# Shaping a minibinder to an SGNH esterase domain

The surface this binder covers is made mostly of loops, with polar side chains and exposed backbone lying beside hydrophobic and aromatic patches. It belongs to an SGNH hydrolase-type esterase domain-containing protein from Eubacteriales. All structures here are modeled, so read every effect on binding as a prediction, not a measurement.

Target: MDFNGLKLAIYGDSLSTGTHGEGGYEAMLKGSLGLLETFNLSVGSSSLTKGSPGCMADLIEEGKLPETCDIILVWHGSNDWYWGVPLGKLGDREPSTFCGAISHAINTLRRELPKARIIWVNPIYRMERPDGGEKAGDAFETPNKTGSTLLDYALAIERASLLHGFPVIDMRRLSGIHACNAGYYLEDGVHPNKDGYLLIHSILENEMRRLIF

Starting binder, 93 residues: GFLELYGSDDIDWDEFREFAEKMRKMFDNPFGFQSELDMRDFALSMIRVRSDLSDEEIREIVDEAFRIAEEEGEDLAELLALIFASERERRRQ

Predicted starting complex, target first:
């Protein structure tokens, strides 16, 4: 009854496409929640903000939204740091900054799909780059080309969630994935392996049930 | 070659240049670029969200682009940009 028969749209990057970790989380989530359909609109290596090919800002401007859906899951922010898009500030409206892109996405999605519930997932640990070796830095502590760390983008999501009124699944804290245990959950220091996706799926299911119903 | 499959007259050459530049930046990112799996992930998902092609058709297109880049020495970024510039034309019509 809860999620049974509902439709889910997913916007995100390589963590959501299903290419890594023997299929990602989409199929497990569809099955465990009893969803009727999932629409995967994620693009590998993409950002939320304008500046990468396949970014969410471009997709929604181009009308890449399902005609109907009940829940919209957004997992972006990590590649915004990686590509070095400007962080911006709370209150920005144009998708040329990260803060502006959050506002743009929320406003567009709510205008086009006013009954859909939007849930954001915050970034998890990653190395600076895949297979960066023992000395590759922790993105949460590493400034990108604009001087901002992945922590700064994660904090921007938290502040935006209060301004725009959407729930955030705190995958960062709930997963506990960290530089010291990344080898157990990530296949290359960035992308989850099979065990990482088992954990991610469990958290997504539990949090969606808590936040939506 | 590859242009014959997608009709060079149907290519928006301004969009081709934009996509090719973005693709090259992915390959030259100062943090380093992803594995072949990540390049395939990007290509597969980018086509999926911008076209009506089936998963099997998408895999065939991506496999052919990677084969041509490797075996014929063509620039993978340009091959992918041609695919994307052609797929985006369907939306403008």

The binder's third helix supplies most of the contacts, helped by the second helix and the loop between them. Each mutant is compared with the reference, the best design so far, which begins as the starting binder. Changes are always in the binder, and target residues are marked as such.

## The connecting loop and the third helix

The predicted interaction is essentially unaffected by G32→A/Q34→F. Loop position 32 loses its backbone hydrogen bond to target Y82, while the new phenylalanine leaves target P130 for target S45 and Y82. Neighboring F33 gains a contact and F31 loses one, so the trades may cancel.

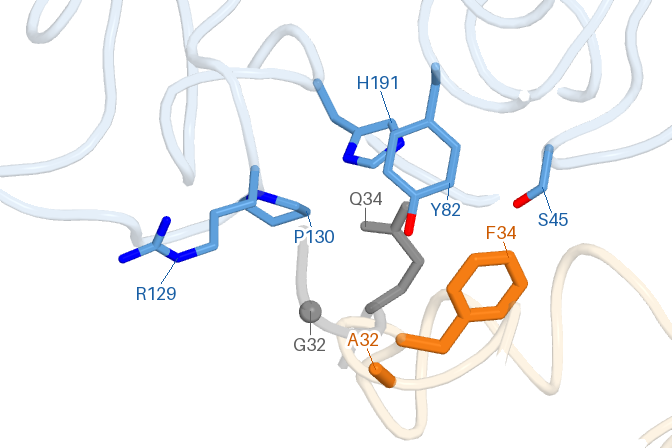
Q34→F and G32→A near target S45, Y82 and P130, with old side chains gray, new ones orange and target residues blue. Each close-up shows one of several predicted models, with close polar atoms joined by dashes; the text counts only contacts that most of the models share.

For M26→Y/S45→N, the computed verdict is strongly detrimental, and no reliable pose emerges. M26, in the second helix, normally rests on target P53 and W83. Binder S45, in the third, fits against target T17 and V43 and hydrogen-bonds to the backbone of target G44. Either larger replacement could cause crowding.

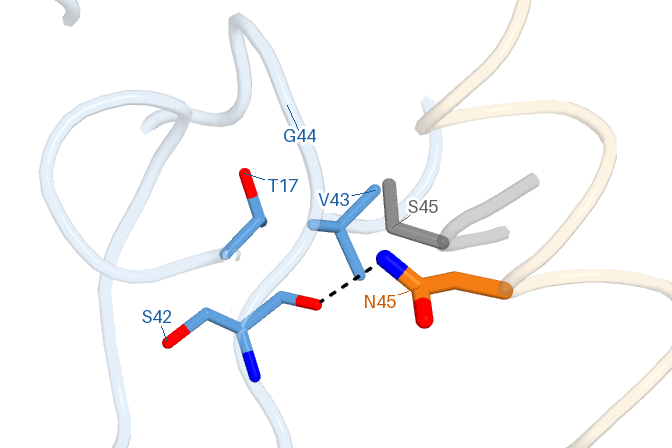
S45→N beside target T17, V43 and G44.

The model suggests that D41→Y/R88→A greatly loosens binding, leaving the binder's placement uncertain. D41 in the third helix hydrogen-bonds to target T17 and T19, an arrangement a bulky ring probably cannot copy. The fifth helix also gives up R88's salt bridge to target E62.

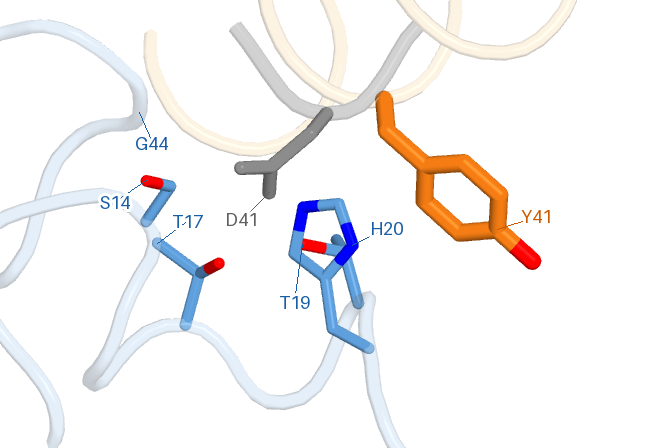
D41→Y near target T17, T19 and H20.

With S45→E/R48→S, predicted binding is sharply diminished and the pose is unresolved. Glutamate brings length and charge to a close-fitting spot, while serine is probably too short to reach the backbone of target N40 and S42 as R48 does.

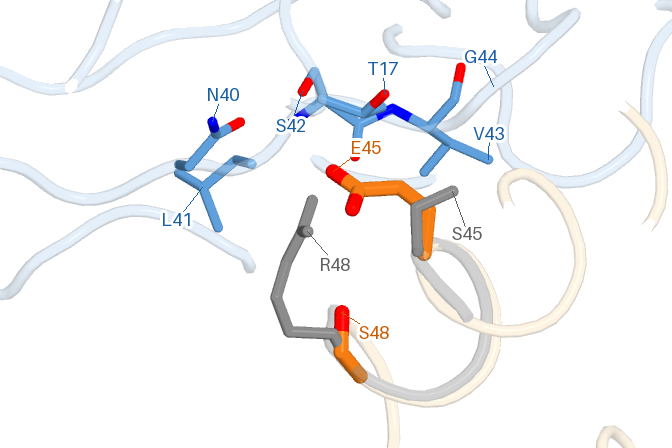
S45→E and R48→S, laid onto the earlier pose, by target T17, N40, S42 and G44.

The modeled interaction suffers badly with D14→E/F31→R/S45→E, again without a dependable pose. D14 has no steady target contact, whereas F31 leans on target Y82. The recurrence of glutamate at 45 makes it a suspect, though it is never tested alone.

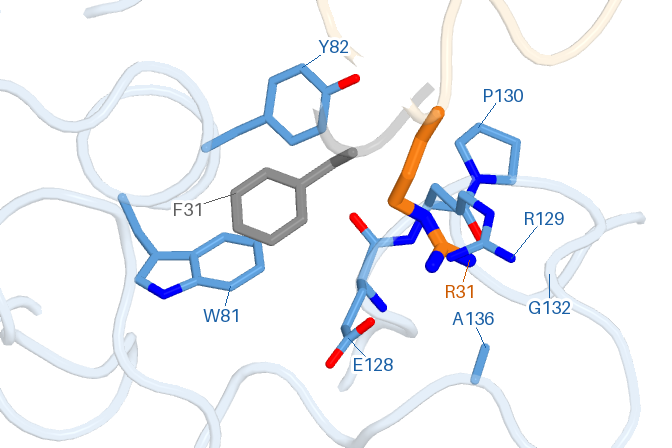
F31→R, laid onto the earlier pose, near target Y82, R129 and P130.

F31→Y/S45→G/R50→M is predicted to be detrimental. Y31 keeps target Y82 and adds a backbone hydrogen bond, but glycine only grazes target S42 and V43. Further along the third helix, methionine gives up R50's salt bridge to target E62 and just brushes target K64. These losses plausibly outweigh the gains.

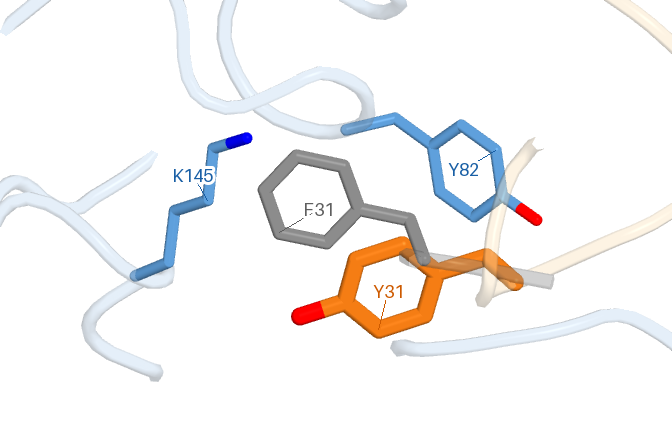
F31→Y near target Y82 and K145, with the old binder laid onto the new pose.

## Around the target's threonines

In the model, Q34→T/D41→A/R88→K loosens binding greatly. K88 preserves the salt bridge, and T34 keeps only a faint hold on target P130. Alanine still touches target T19 but cannot hydrogen-bond to either threonine, the likeliest cause. L37 also loses target H20.

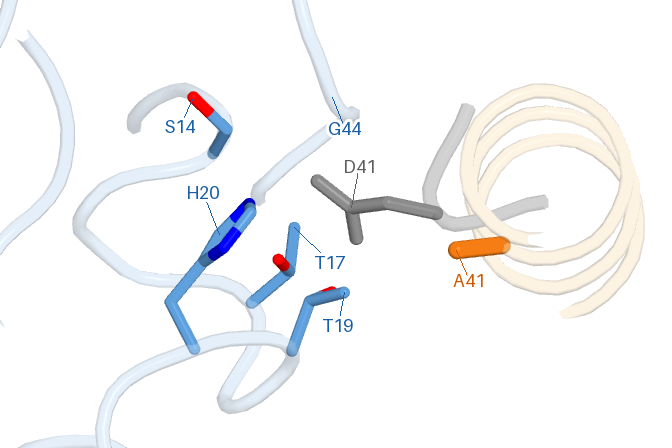
D41→A facing target T17 and T19.

K25→N/L37→P/D41→N leaves computed binding about the same. Asparagine keeps the hydrogen bonds to target T17 and T19, suggesting that position 41 can do without a charge. Proline drops L37's contacts with target T19 and H20, and D38's bond to target H20 disappears, with little net cost. Position 25 makes no steady contact either way.

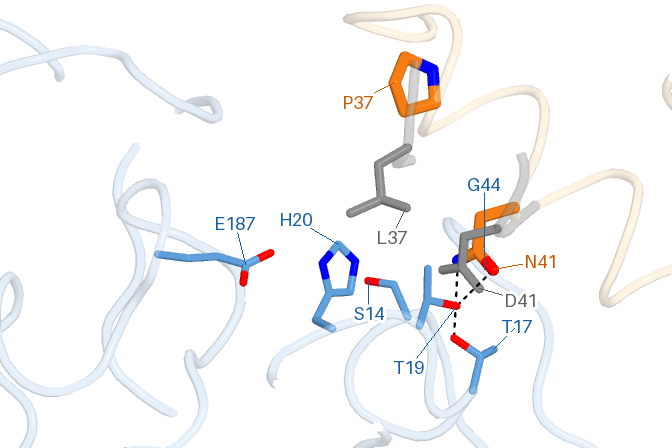
D41→N and L37→P near target T17, T19 and H20.

## The periphery and the helical face

The predicted interaction is largely unaffected by F31→A/R88→A. Alanine at 31 still reaches target Y82, while the salt bridge from 88 vanishes. Both large side chains look dispensable, which points to the tyrosine as the trouble in D41→Y/R88→A.

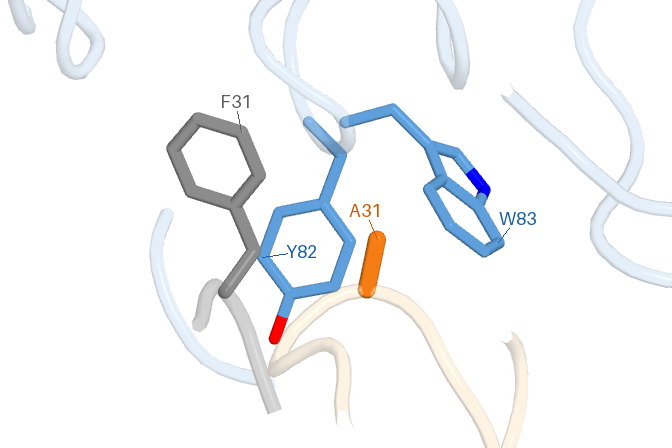
F31→A near target Y82 and W83, with the old binder laid onto the new pose.

The computed verdict on D38→Q/D41→V is strongly detrimental, with no trustworthy pose. D38 hydrogen-bonds to target H20 but sits near the like-charged target D188. Any relief from removing that charge is not enough, perhaps because valine offers the threonines no polar group.

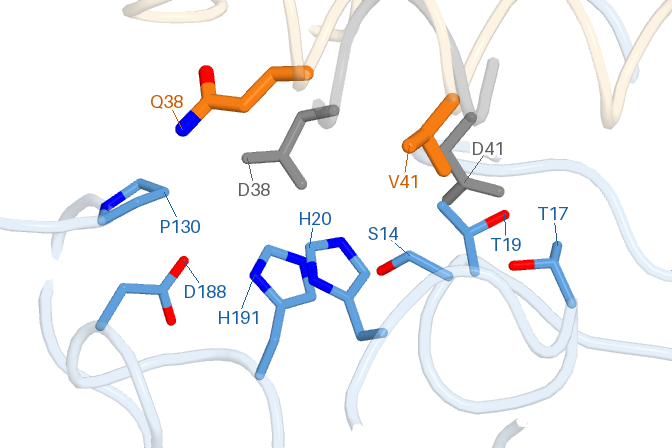
D41→V and D38→Q, laid onto the earlier pose, near target T17, T19, H20 and D188.

Modeling suggests that K22→M/M26→F/V49→E loosens binding severely, and the complex is poorly defined. K22 and M26 both lie against target P53, and V49 against target L41 and V43. A charge on that greasy patch could be costly, as could another ring at 26.

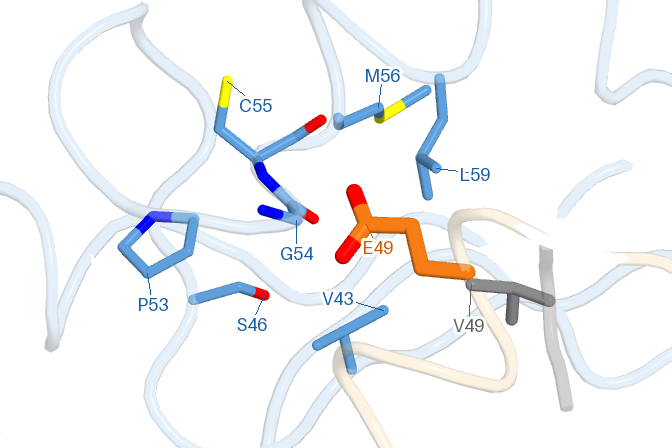
V49→E, laid onto the earlier pose, near target V43, P53 and L59.

Under M46→F/R48→E/V49→I, predicted binding is diminished. F46 retains methionine's contacts with target V43, P53 and G54, and I49 trades target V43 for L59 and K64. The clearest loss is at 48: glutamate cannot donate hydrogen bonds to backbone carbonyls as arginine can, and it makes no steady contact.

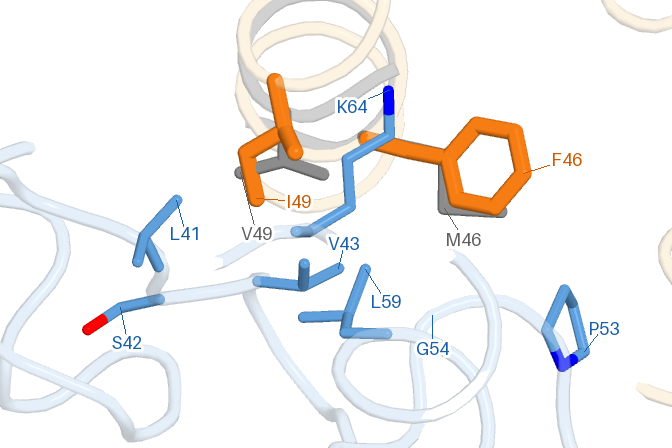
V49→I and M46→F among target L41, V43, P53 and L59.

## The helix end and the aromatic patch

The modeled interaction benefits from F31→G/R50→Y/R59→Q, and this mutant becomes the reference. Tyrosine replaces the salt bridge with a hydrogen bond to target E62 and lies against target L59, E62 and K64, a mixed patch that plausibly suits a ring with a polar tip. G31 exchanges packing on target Y82 for a backbone hydrogen bond to target R129. Position 59 has no steady contact before or after, and no change can take sole credit.

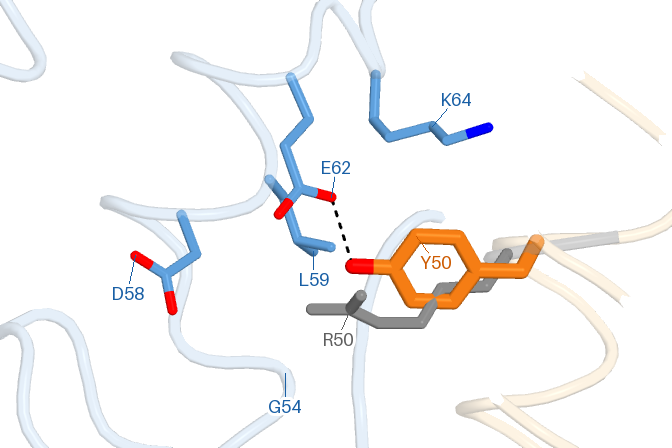
R50→Y beside target L59, E62 and K64.

E18→D/G32→A earns a beneficial prediction and is carried forward too. Alanine gives up glycine's backbone bond to target Y82 and sets its methyl against target W83. Position 18 stays off the interface. Elsewhere, K25 reaches target P53, R48 gains a hydrogen bond to target N40, and G31 loses target R129. G32→A brought no net gain alongside Q34→F, so its value may depend on its neighbors.

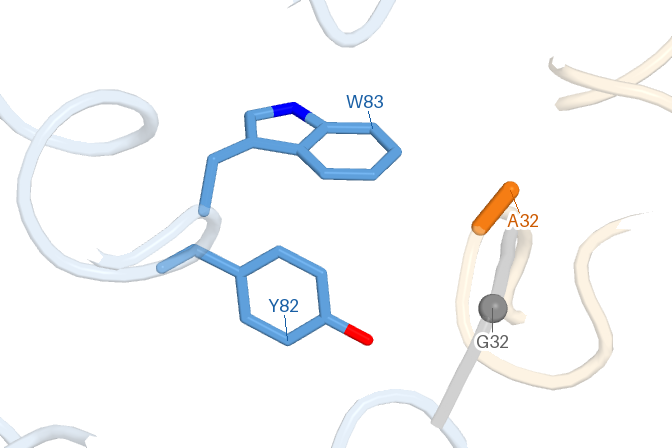
G32→A beside target Y82 and W83.

The modeled complex indicates that M26→V/F33→Y/D41→S loosens binding. V26 keeps target P53 and W83, and S41 keeps the threonine hydrogen bonds but packs less widely, losing target S14. In the loop, position 33 loses its faint touch on target S45, and A32 and Q34 lose their contacts. Hydrogen bonds at 41 apparently do not suffice on their own.

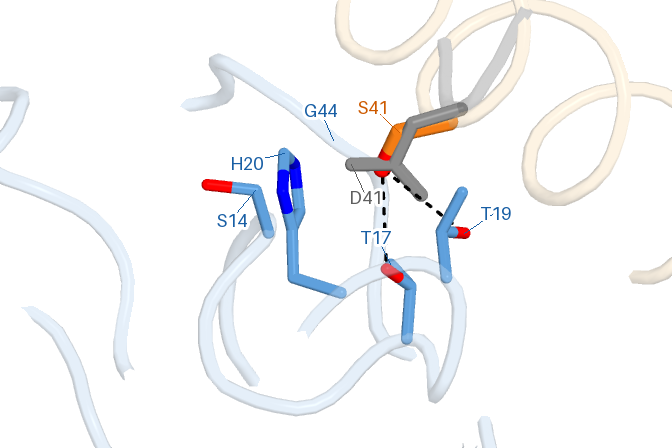
D41→S near target S14, T17 and T19.

With A32→Y/Q34→E/S45→D, computed binding is greatly diminished. Y32 extends from target W83 to target Y82 and S45, D45 keeps serine's contacts, and E34 only skims target P130. However, the pose shifts and L37 leaves target T19 and H20. The added bulk or charge may push the binder out of place.

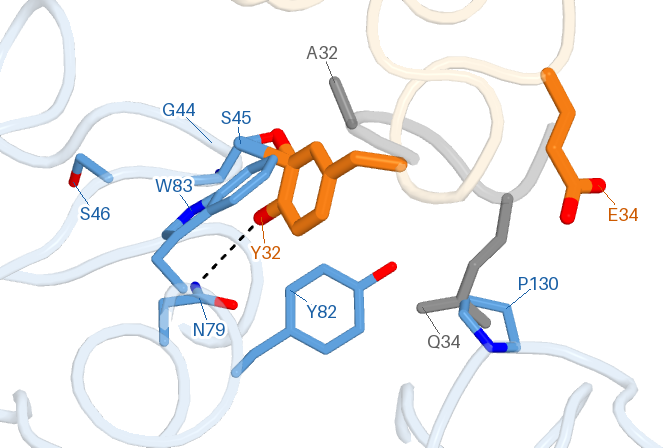
A32→Y and Q34→E near target S45, Y82, W83 and P130.

The predicted interaction suffers with K22→R/F42→W. Arginine loses lysine's contact with target P53. In the third helix, tryptophan keeps target P53 and hydrogen-bonds to its backbone, but loses target V43. K25 and A32 also lose their contacts, hinting that the larger ring fits less well.

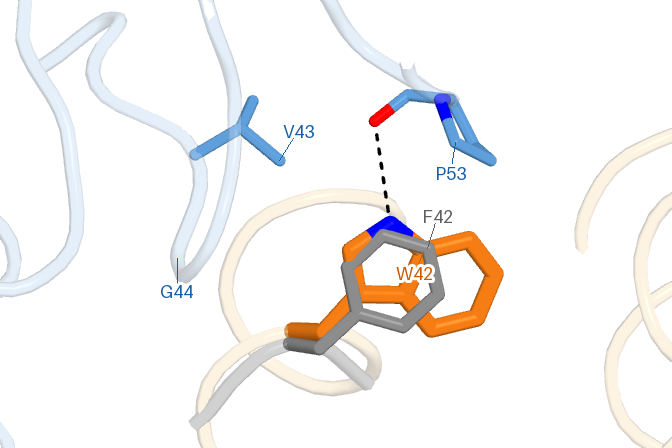
F42→W near target V43, G44 and P53.

## What this surface wants

The best design carries E18→D/F31→G/G32→A/R50→Y/R59→Q. It is predicted to bind far better than the start, with a confidently modeled interface.

Final binder: GFLELYGSDDIDWDEFRDFAEKMRKMFDNPGAFQSELDMRDFALSMIRVYSDLSDEEIQEIVDEAFRIAEEEGEDLAELLALIFASERERRRQ

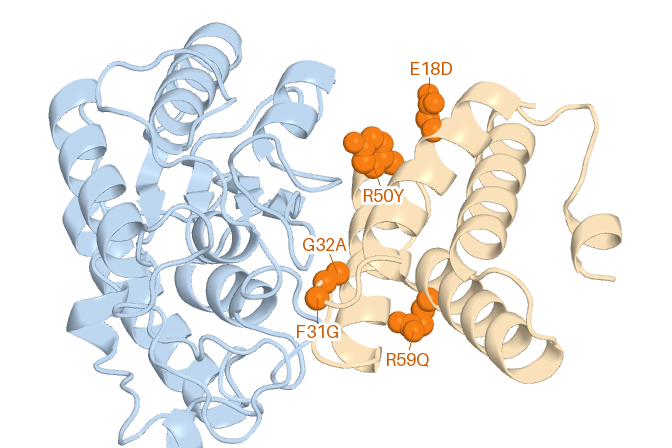
The final complex, with the target pale blue, the binder pale orange and side chains that differ from the start as orange spheres.

The predictions favor a third helix that combines precise hydrogen bonds with hydrophobic packing, though grouped changes make each preference an inference. Position 41 wants aspartate or asparagine facing target T17 and T19. Position 45 wants serine, since every mutant replacing it fares worse, and 48 wants arginine to reach the backbone around target N40 and S42. F42, M46 and V49 cover target V43 and its neighbors, while tyrosine at 50 spans target L59, E62 and K64.

Beside that helix, the models favor keeping K22 and M26 on target P53, with small residues at 31 and 32 next to target Y82 and W83. The R88 salt bridge appears optional. They disfavor nonpolar or bulky residues at 41, acids at 45, 48 and 49, and larger rings at 26, 32 and 42.